Mutating a nanobody against an SIS domain-containing protein

The target is an SIS domain-containing protein from unclassified Chloroflexota.

Target sequence: MDAPDLGRPSAYIDALHGVLARLDTDVVDAITEVLLRARDQGRTVFIIGNGGSPATSAHMATDLCKVTAVDGQPGVRAVSLPDNVALLTAWSNDAAYEYSFSGPLQAYLEPGDVLIAISASGRSPNVLEATRLANRMGAVTIGLTGFGGGELVRIAQISLVADAHDYGLVEDAHLAVNHALTAAVKARLRDQLREAQAEAA

Starting nanobody, numbered sequentially: QVQLVESGGGLVRPGGSLRLSCAASGSTIDLNVMGWYRQAPGKQRELVARIINNVYTKYADSVKGRFTISRDNAKNAVYLQMNSLKPEDTAVYYCNAGTFVAPQEQYWGQGTQVTVSS

Computed backbone of the complex, before any changes:
């Protein structure tokens, strides 16, 4: 099959449909369960990424904290590390950019916490360093990648690989996964709360 | 090519235990997702248990609390500890494996018979 001309909007939309259709929903289900377990255990979900992915990271943290907070119960505790520009630039300037996320994680991460590492190429040095550190610290590590997964798919404990060699398509897929995860977690927490309320009544 | 070889099946009385093993050979690729399926005569193949690396497990409702899936990363092997076996557990058990990169490309073993009978 010929590669689509992504400069044409209709071709781009058609390509995106294909990327979304090929996502591994069993992996999405596994990530959903990790997030639910983290919330049940009082753990924190840290999210990282470069370029456009800090925006996805902030969006995901917002959705996990706010949208999954149902009926007066707190949602998933999630933190987007790129949001703290002072901390990011302090580590980048005083050490090196490859430590821009692993440095902060040393101060915050506890065993059993979750790292969601977003890297479209799967090869970003600061994302890889943070994922390696998180693994050594006993966290659950989740990679969101594209481009065949890069090195990140080999070191993250769970990886979702968007099947595209285009940053736009991969980033669109990552945001779609964010919304799918948020919707699934919200639905599960709402069901759990309804069951608990019915038993108490 | 990846070859999955099951072992440990056999005949056991109700209430007994078996441990199935599956080893991958002939591959340098990471088998991120491994699991066990079973198929009884005249029935469809069904998921029994799945493990993603060492961080996530899923079980069929019919085996929860009785079966435990585990993995040895060093040996690239997956195991199924089956306790409190029932006649309805009688089936051919198949090892299955896949990767995060190519989830549609799945590998299957040849199967091992488990028979639970008095």

All structures and binding effects here are computed, not measured, and may be mistaken.

Round 1 changes the binder's Tyr56 to His and Pro103 to Thr. Tyr56, in CDR2, rests on the target's Ala30 and Glu33, and Pro103, in CDR3, on its Asp24. Would you call the result a stronger or weaker binder?

Prediction: Much weaker. The variant has no reliable placement on the target. A smaller, more polar ring and the loss of proline's stiffness could each contribute.

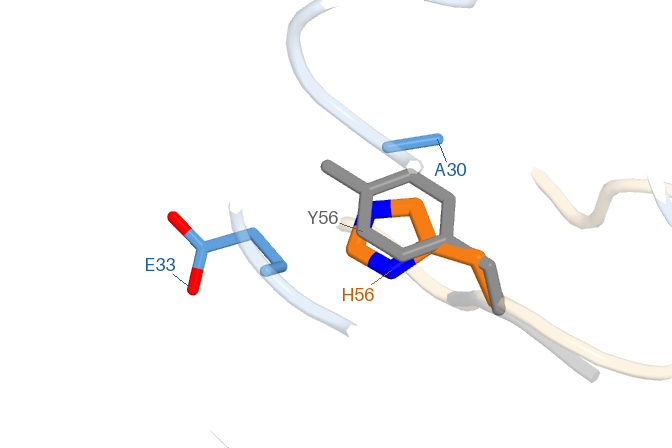
Tyr56 to His, overlaid on the parent's pose near target Ala30 and Glu33, with the old side chain gray, the new one orange and target residues blue. In every panel, a dashed line is a polar contact in that particular model; the text goes by what most predictions agree on, which may be fewer bonds.

Round 2 returns to the starting design, still the parent, with Ile52 to Val and Tyr56 to Glu. Ile52, in CDR2, only grazes target Ala30, Gln157 and Ile158, while Tyr56 covers Ala30 and Glu33. Is the pair worth keeping?

Prediction: No, binding declines sharply, and the docking is uncertain. Glu56 would bring a negative charge near the target's Glu33, which may repel it.

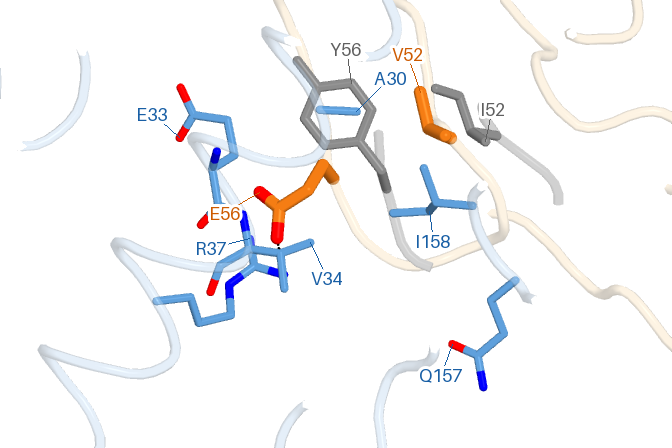
Ile52 to Val and Tyr56 to Glu, with target Ala30, Glu33, Gln157 and Ile158.

Round 3 pairs Arg50 to Tyr with Tyr56 to His. Arg50, in CDR2, forms a salt bridge with target Asp26, and Tyr56 meets Ala30 and Glu33. Worth trying?

Prediction: Probably not; binding falls steeply, with no dependable pose. Neutral tyrosine cannot keep the salt bridge, though His56 may share the blame.

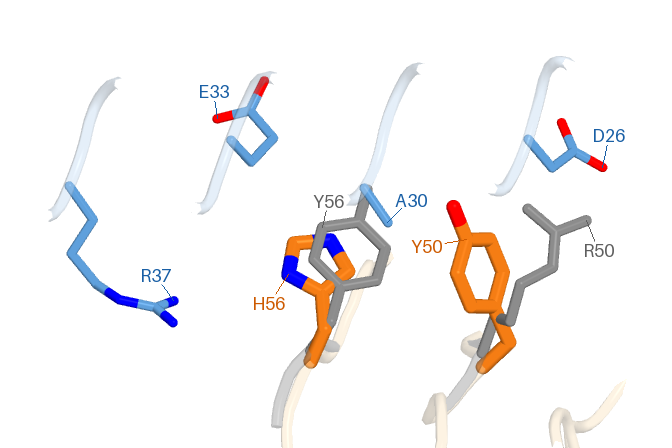
Arg50 to Tyr and Tyr56 to His, overlaid on the parent's pose near target Asp26, Ala30 and Glu33.

Round 4 makes Asn53 to Asp and Val55 to Thr in CDR2. Asn53 hydrogen-bonds to the backbone of target Gln157. Val55 leans on Gln157 and Ile158, and its backbone bonds to Arg37. Improvement or regression?

Prediction: A large regression, leaving the complex poorly defined. Aspartate lacks asparagine's hydrogen-bond donor, which may matter beside the target's backbone.

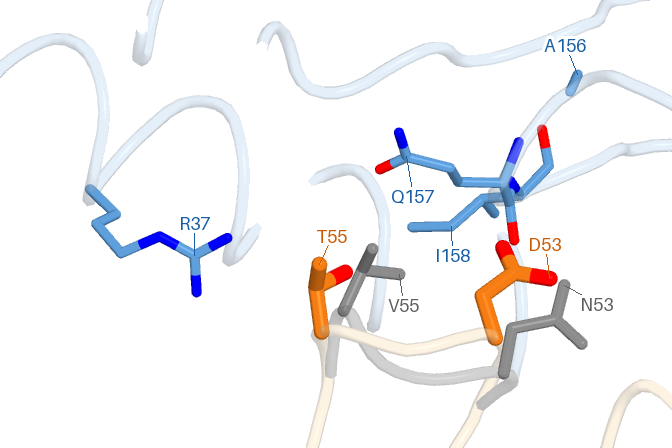
Asn53 to Asp and Val55 to Thr, overlaid on the parent's pose near target Arg37, Gln157 and Ile158.

Round 5 tries Tyr56 to Ile and Phe100 to Leu. Tyr56 lies over target Ala30 and Glu33, and Phe100, in CDR3, sits against Val27, Val153, Gln157, Ile158 and Ser159. Could this weaken the interaction?

Prediction: Yes, greatly, and no convincing pose emerges. Both replacements are hydrophobic, so the size or flat shape of the rings may be what is missed.

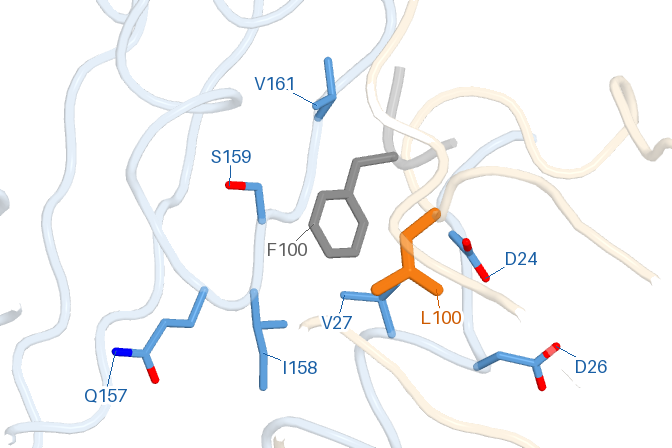
Phe100 to Leu, overlaid on the parent's pose near target Val27, Ile158 and Ser159.

Round 6 combines Tyr56 to His with Phe100 to Leu, altering the same contacts around target Ala30 and Val153. Is binding increased, decreased or unchanged?

Prediction: Greatly decreased, again without a trustworthy pose. Keeping a small ring at 56 does not rescue the pair.

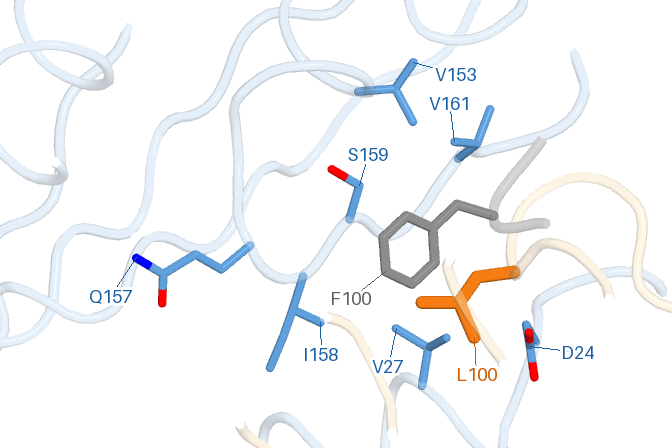
Phe100 to Leu, overlaid on the parent's pose near target Val27, Val153 and Ile158.

Round 7 changes Arg50 to Lys and Val55 to Gly. Arg50 pairs with target Asp26, and Val55 contacts Arg37, Gln157 and Ile158. Stronger or weaker?

Prediction: Far weaker, with the binder's position unresolved. Lysine keeps the charge but has less reach, and glycine may loosen CDR2; either could be responsible.

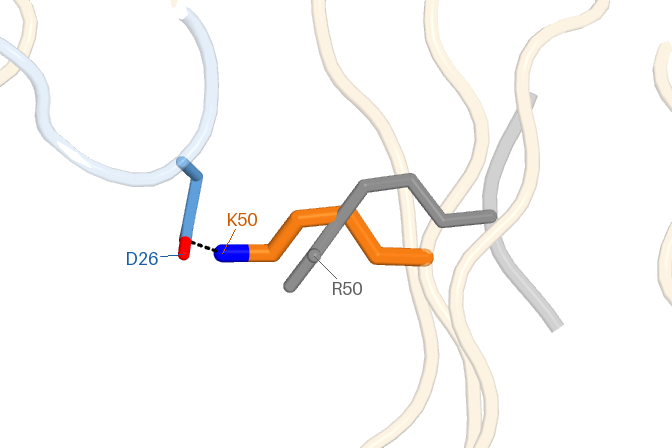
Arg50 to Lys, with target Asp26.

Round 8 makes Tyr56 to Asp and Pro103 to Phe, where the parent touches target Ala30 and Glu33 with the first and Asp24 with the second. Would these be worth adopting?

Prediction: No, binding drops heavily and no clear docking is found. Asp56 may be repelled by Glu33, and a bulky Phe103 could disturb CDR3.

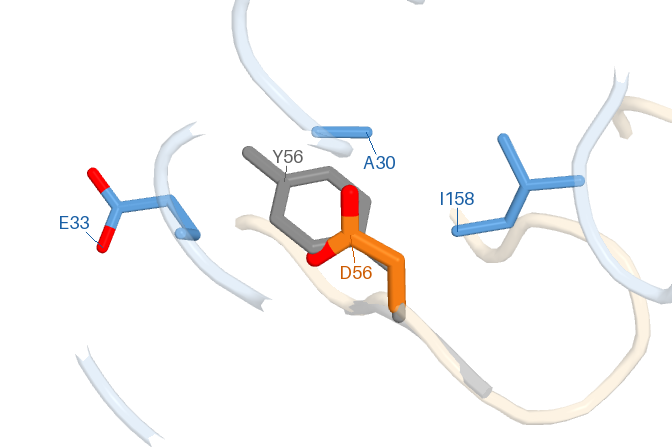
Tyr56 to Asp, overlaid on the parent's pose near target Ala30, Glu33 and Ile158.

Round 9 changes Gly98 to Arg and Thr99 to Ser. Neither CDR3 residue has a lasting contact with the target in the parent. Worth trying?

Prediction: Probably, yes; binding gains, and this variant becomes the parent. Arg98 forms salt bridges with target Asp24 and Asp26, Ser99 stays clear of the target, and Phe100 loses touch with Gln157. The new charge pairing is the likeliest cause, though the mutations are not tested separately.

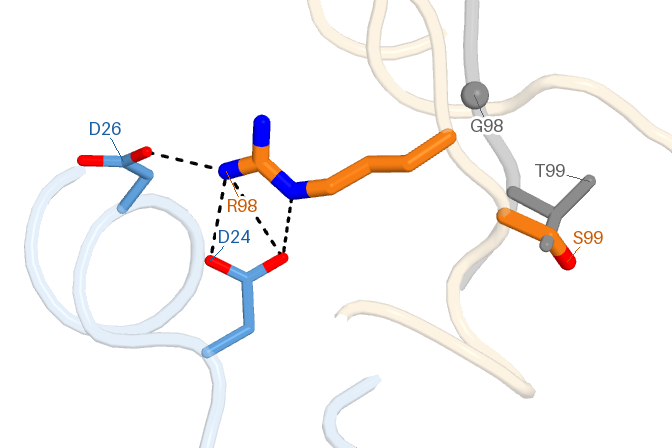
Gly98 to Arg and Thr99 to Ser, with target Asp24 and Asp26.

Round 10 adds Asn53 to Arg and Pro103 to Asp. Asn53 bonds to the target's Gln157 backbone, and Pro103 touches Asp24. Does this improve on the parent or regress?

Prediction: It regresses. Arg53 lies along Gln157 and bonds to the backbones of Val153 and Gln157, but Asp103 lands near the target's Asp163. Repulsion there may outweigh the added bonding.

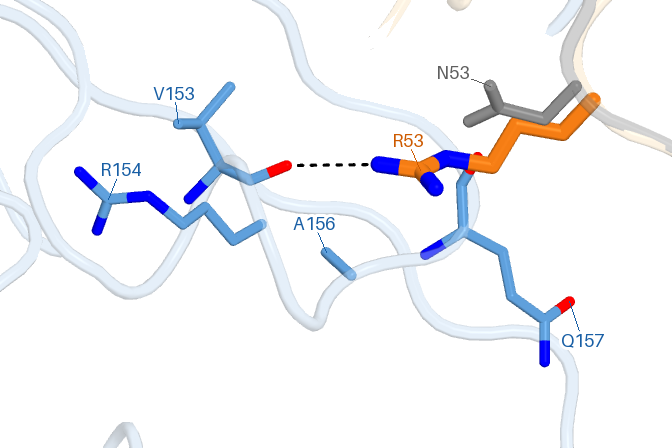
Asn53 to Arg, with target Val153 and Gln157.

Round 11 tries Val33 to Ile and Tyr56 to Leu. Val33, in CDR1, brushes target Asp24 and Val27, and Tyr56 rests on Ala30 and Glu33. Could binding suffer?

Prediction: Yes, it likely weakens. Ile33 makes the same faint contacts. Leu56 meets Ala30, Val34 and Ile158, while the binder's Val55 loses Ile158. Leucine appears to suit this nonpolar patch but may replace the ring imperfectly.

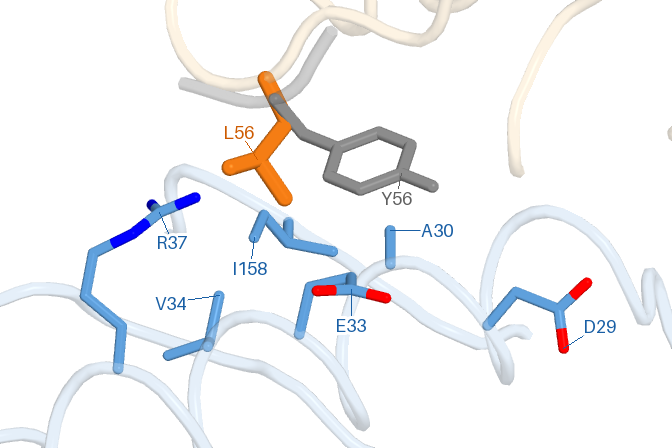
Tyr56 to Leu, with target Ala30, Val34 and Ile158.

Round 12 makes Asn53 to Thr and Phe100 to Arg. Asn53 bonds to the target's Gln157 backbone, and Phe100 contacts Val27, Val153, Ile158 and Ser159. How would you classify the effect on binding?

Prediction: Strongly decreased. Thr53 touches Gln157 without the hydrogen bond. Arg100 keeps Val153 and Ser159 and bonds to the Val153 backbone, but gives up Val27 and Ile158. New contacts, from binder Asn32 to Ser159 and binder Val101 to Gly148, apparently cannot offset those losses.

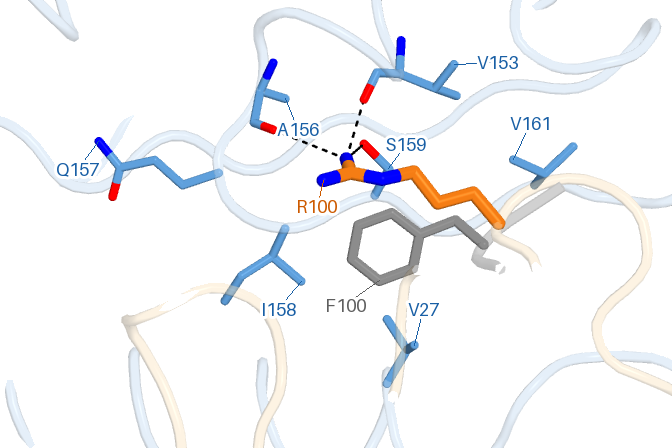
Phe100 to Arg, with target Val27, Val153, Ile158 and Ser159.

Round 13 changes Val33 to Leu and Tyr56 to Arg. Val33 skims target Asp24 and Val27, and Tyr56 covers Ala30 and Glu33. Is this a stronger or weaker binder?

Prediction: Much weaker, with no credible pose. Arginine might pair with Glu33, but its charge may fit poorly among the nearby nonpolar residues.

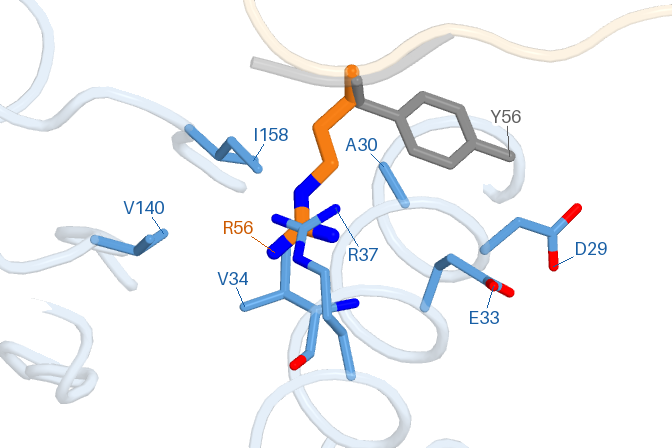
Tyr56 to Arg, overlaid on the parent's pose near target Ala30, Glu33, Val34 and Ile158.

Round 14 pairs Ile52 to Glu with Phe100 to Gln. In this parent both touch target Val27, and Phe100 also meets Val153, Ile158 and Ser159. Are they worth keeping?

Prediction: No, binding declines severely and the pose is in doubt. Both put polar groups against a largely hydrophobic surface, probably a costly exchange.

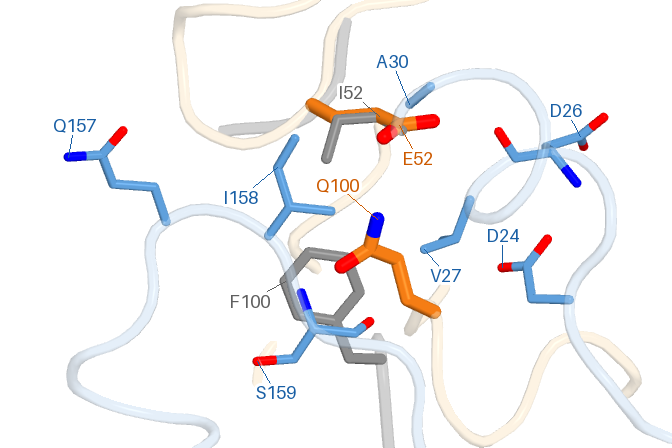
Ile52 to Glu and Phe100 to Gln, overlaid on the parent's pose near target Val27, Ile158 and Ser159.

Round 15 makes Val55 to Ser and Arg98 to Lys. Val55 leans on target Gln157 and Ile158, and Arg98 pairs with Asp24 and Asp26. Worth trying?

Prediction: Probably, yes; binding gains, and this becomes the parent. Lys98 keeps both salt bridges and also presses against Asp24, while Ser55 makes no steady contact. In CDR1, Ile29 gains contact and a backbone hydrogen bond with target Arg154, and Asp30 forms a salt bridge with it. Arg50 loses its Asp26 salt bridge, and Tyr56 leaves Ala30 and Glu33. The benefit may come from this resettling, which cannot be assigned to either mutation alone.

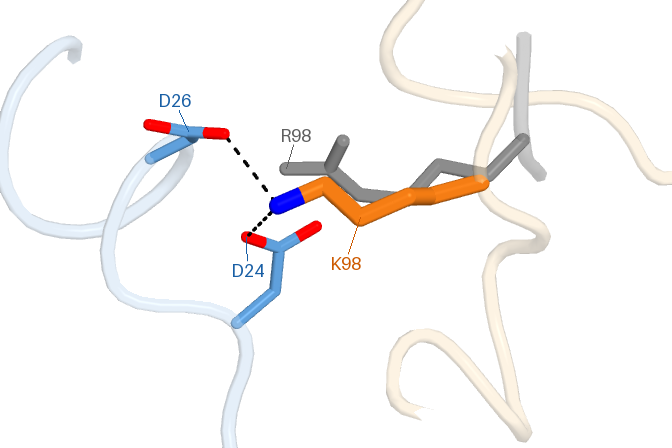
Arg98 to Lys, with target Asp24 and Asp26.

Round 16 tries Val33 to Gly and Phe100 to Leu. Val33 now rests on target Asp26, and Phe100 on Val153, Ser159 and Val161. Improvement or regression?

Prediction: A large regression. Gly33 loses contact, Leu100 keeps only Val153, and the binder shifts. Arg50 gains salt bridges with Asp24 and Asp26, and Ile52 reaches Asp26, but hydrogen bonds from Ile29 to Arg154, Asn32 to Ser159 and Arg50 to the Asp26 backbone disappear. The smaller side chains probably leave too little to hold the pose.

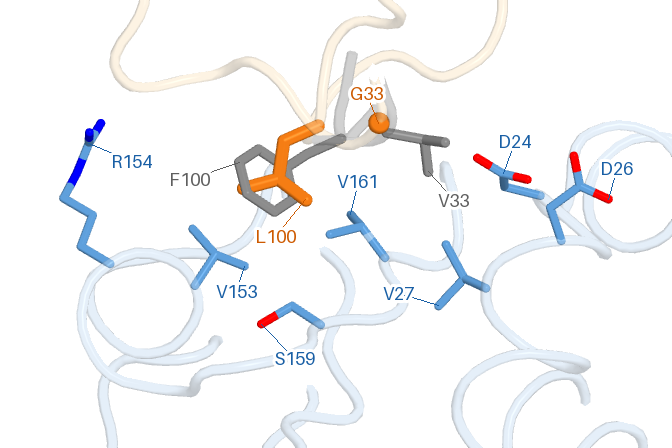
Val33 to Gly and Phe100 to Leu, with target Asp26, Val153, Ser159 and Val161.

The best design comes from round 15 and differs from the start by Val55 to Ser, Gly98 to Lys and Thr99 to Ser. It is predicted to bind far better, with a confidently modelled interface.

Final sequence: QVQLVESGGGLVRPGGSLRLSCAASGSTIDLNVMGWYRQAPGKQRELVARIINNSYTKYADSVKGRFTISRDNAKNAVYLQMNSLKPEDTAVYYCNAKSFVAPQEQYWGQGTQVTVSS

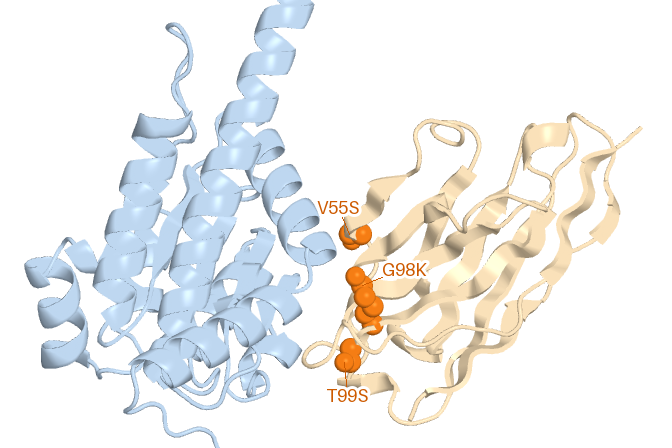
The final complex, with the target pale blue, the binder pale orange and the changed side chains as orange spheres.

For this target, the predictions favor a positive side chain at binder position 98, facing Asp24 and Asp26. They favor Phe100 against the target's Val153, Ser159 and Val161, and Tyr56 against Val34, Gln157 and Ile158. Every variant replacing either ring fares worse, although each carries a second mutation.

Around these, the favored design keeps hydrophobic Ile52 on the target's Val27, Arg50 and Lys58 paired with its Asp29, and Ile29 and Asp30 at its Arg154. Binder Asn32 and Asn53 hydrogen-bond to the target's backbone, and position 55 can accept a small polar serine. The predictions argue against trading the rings for smaller or charged side chains, and against placing acids near the target's Glu33 or Asp163.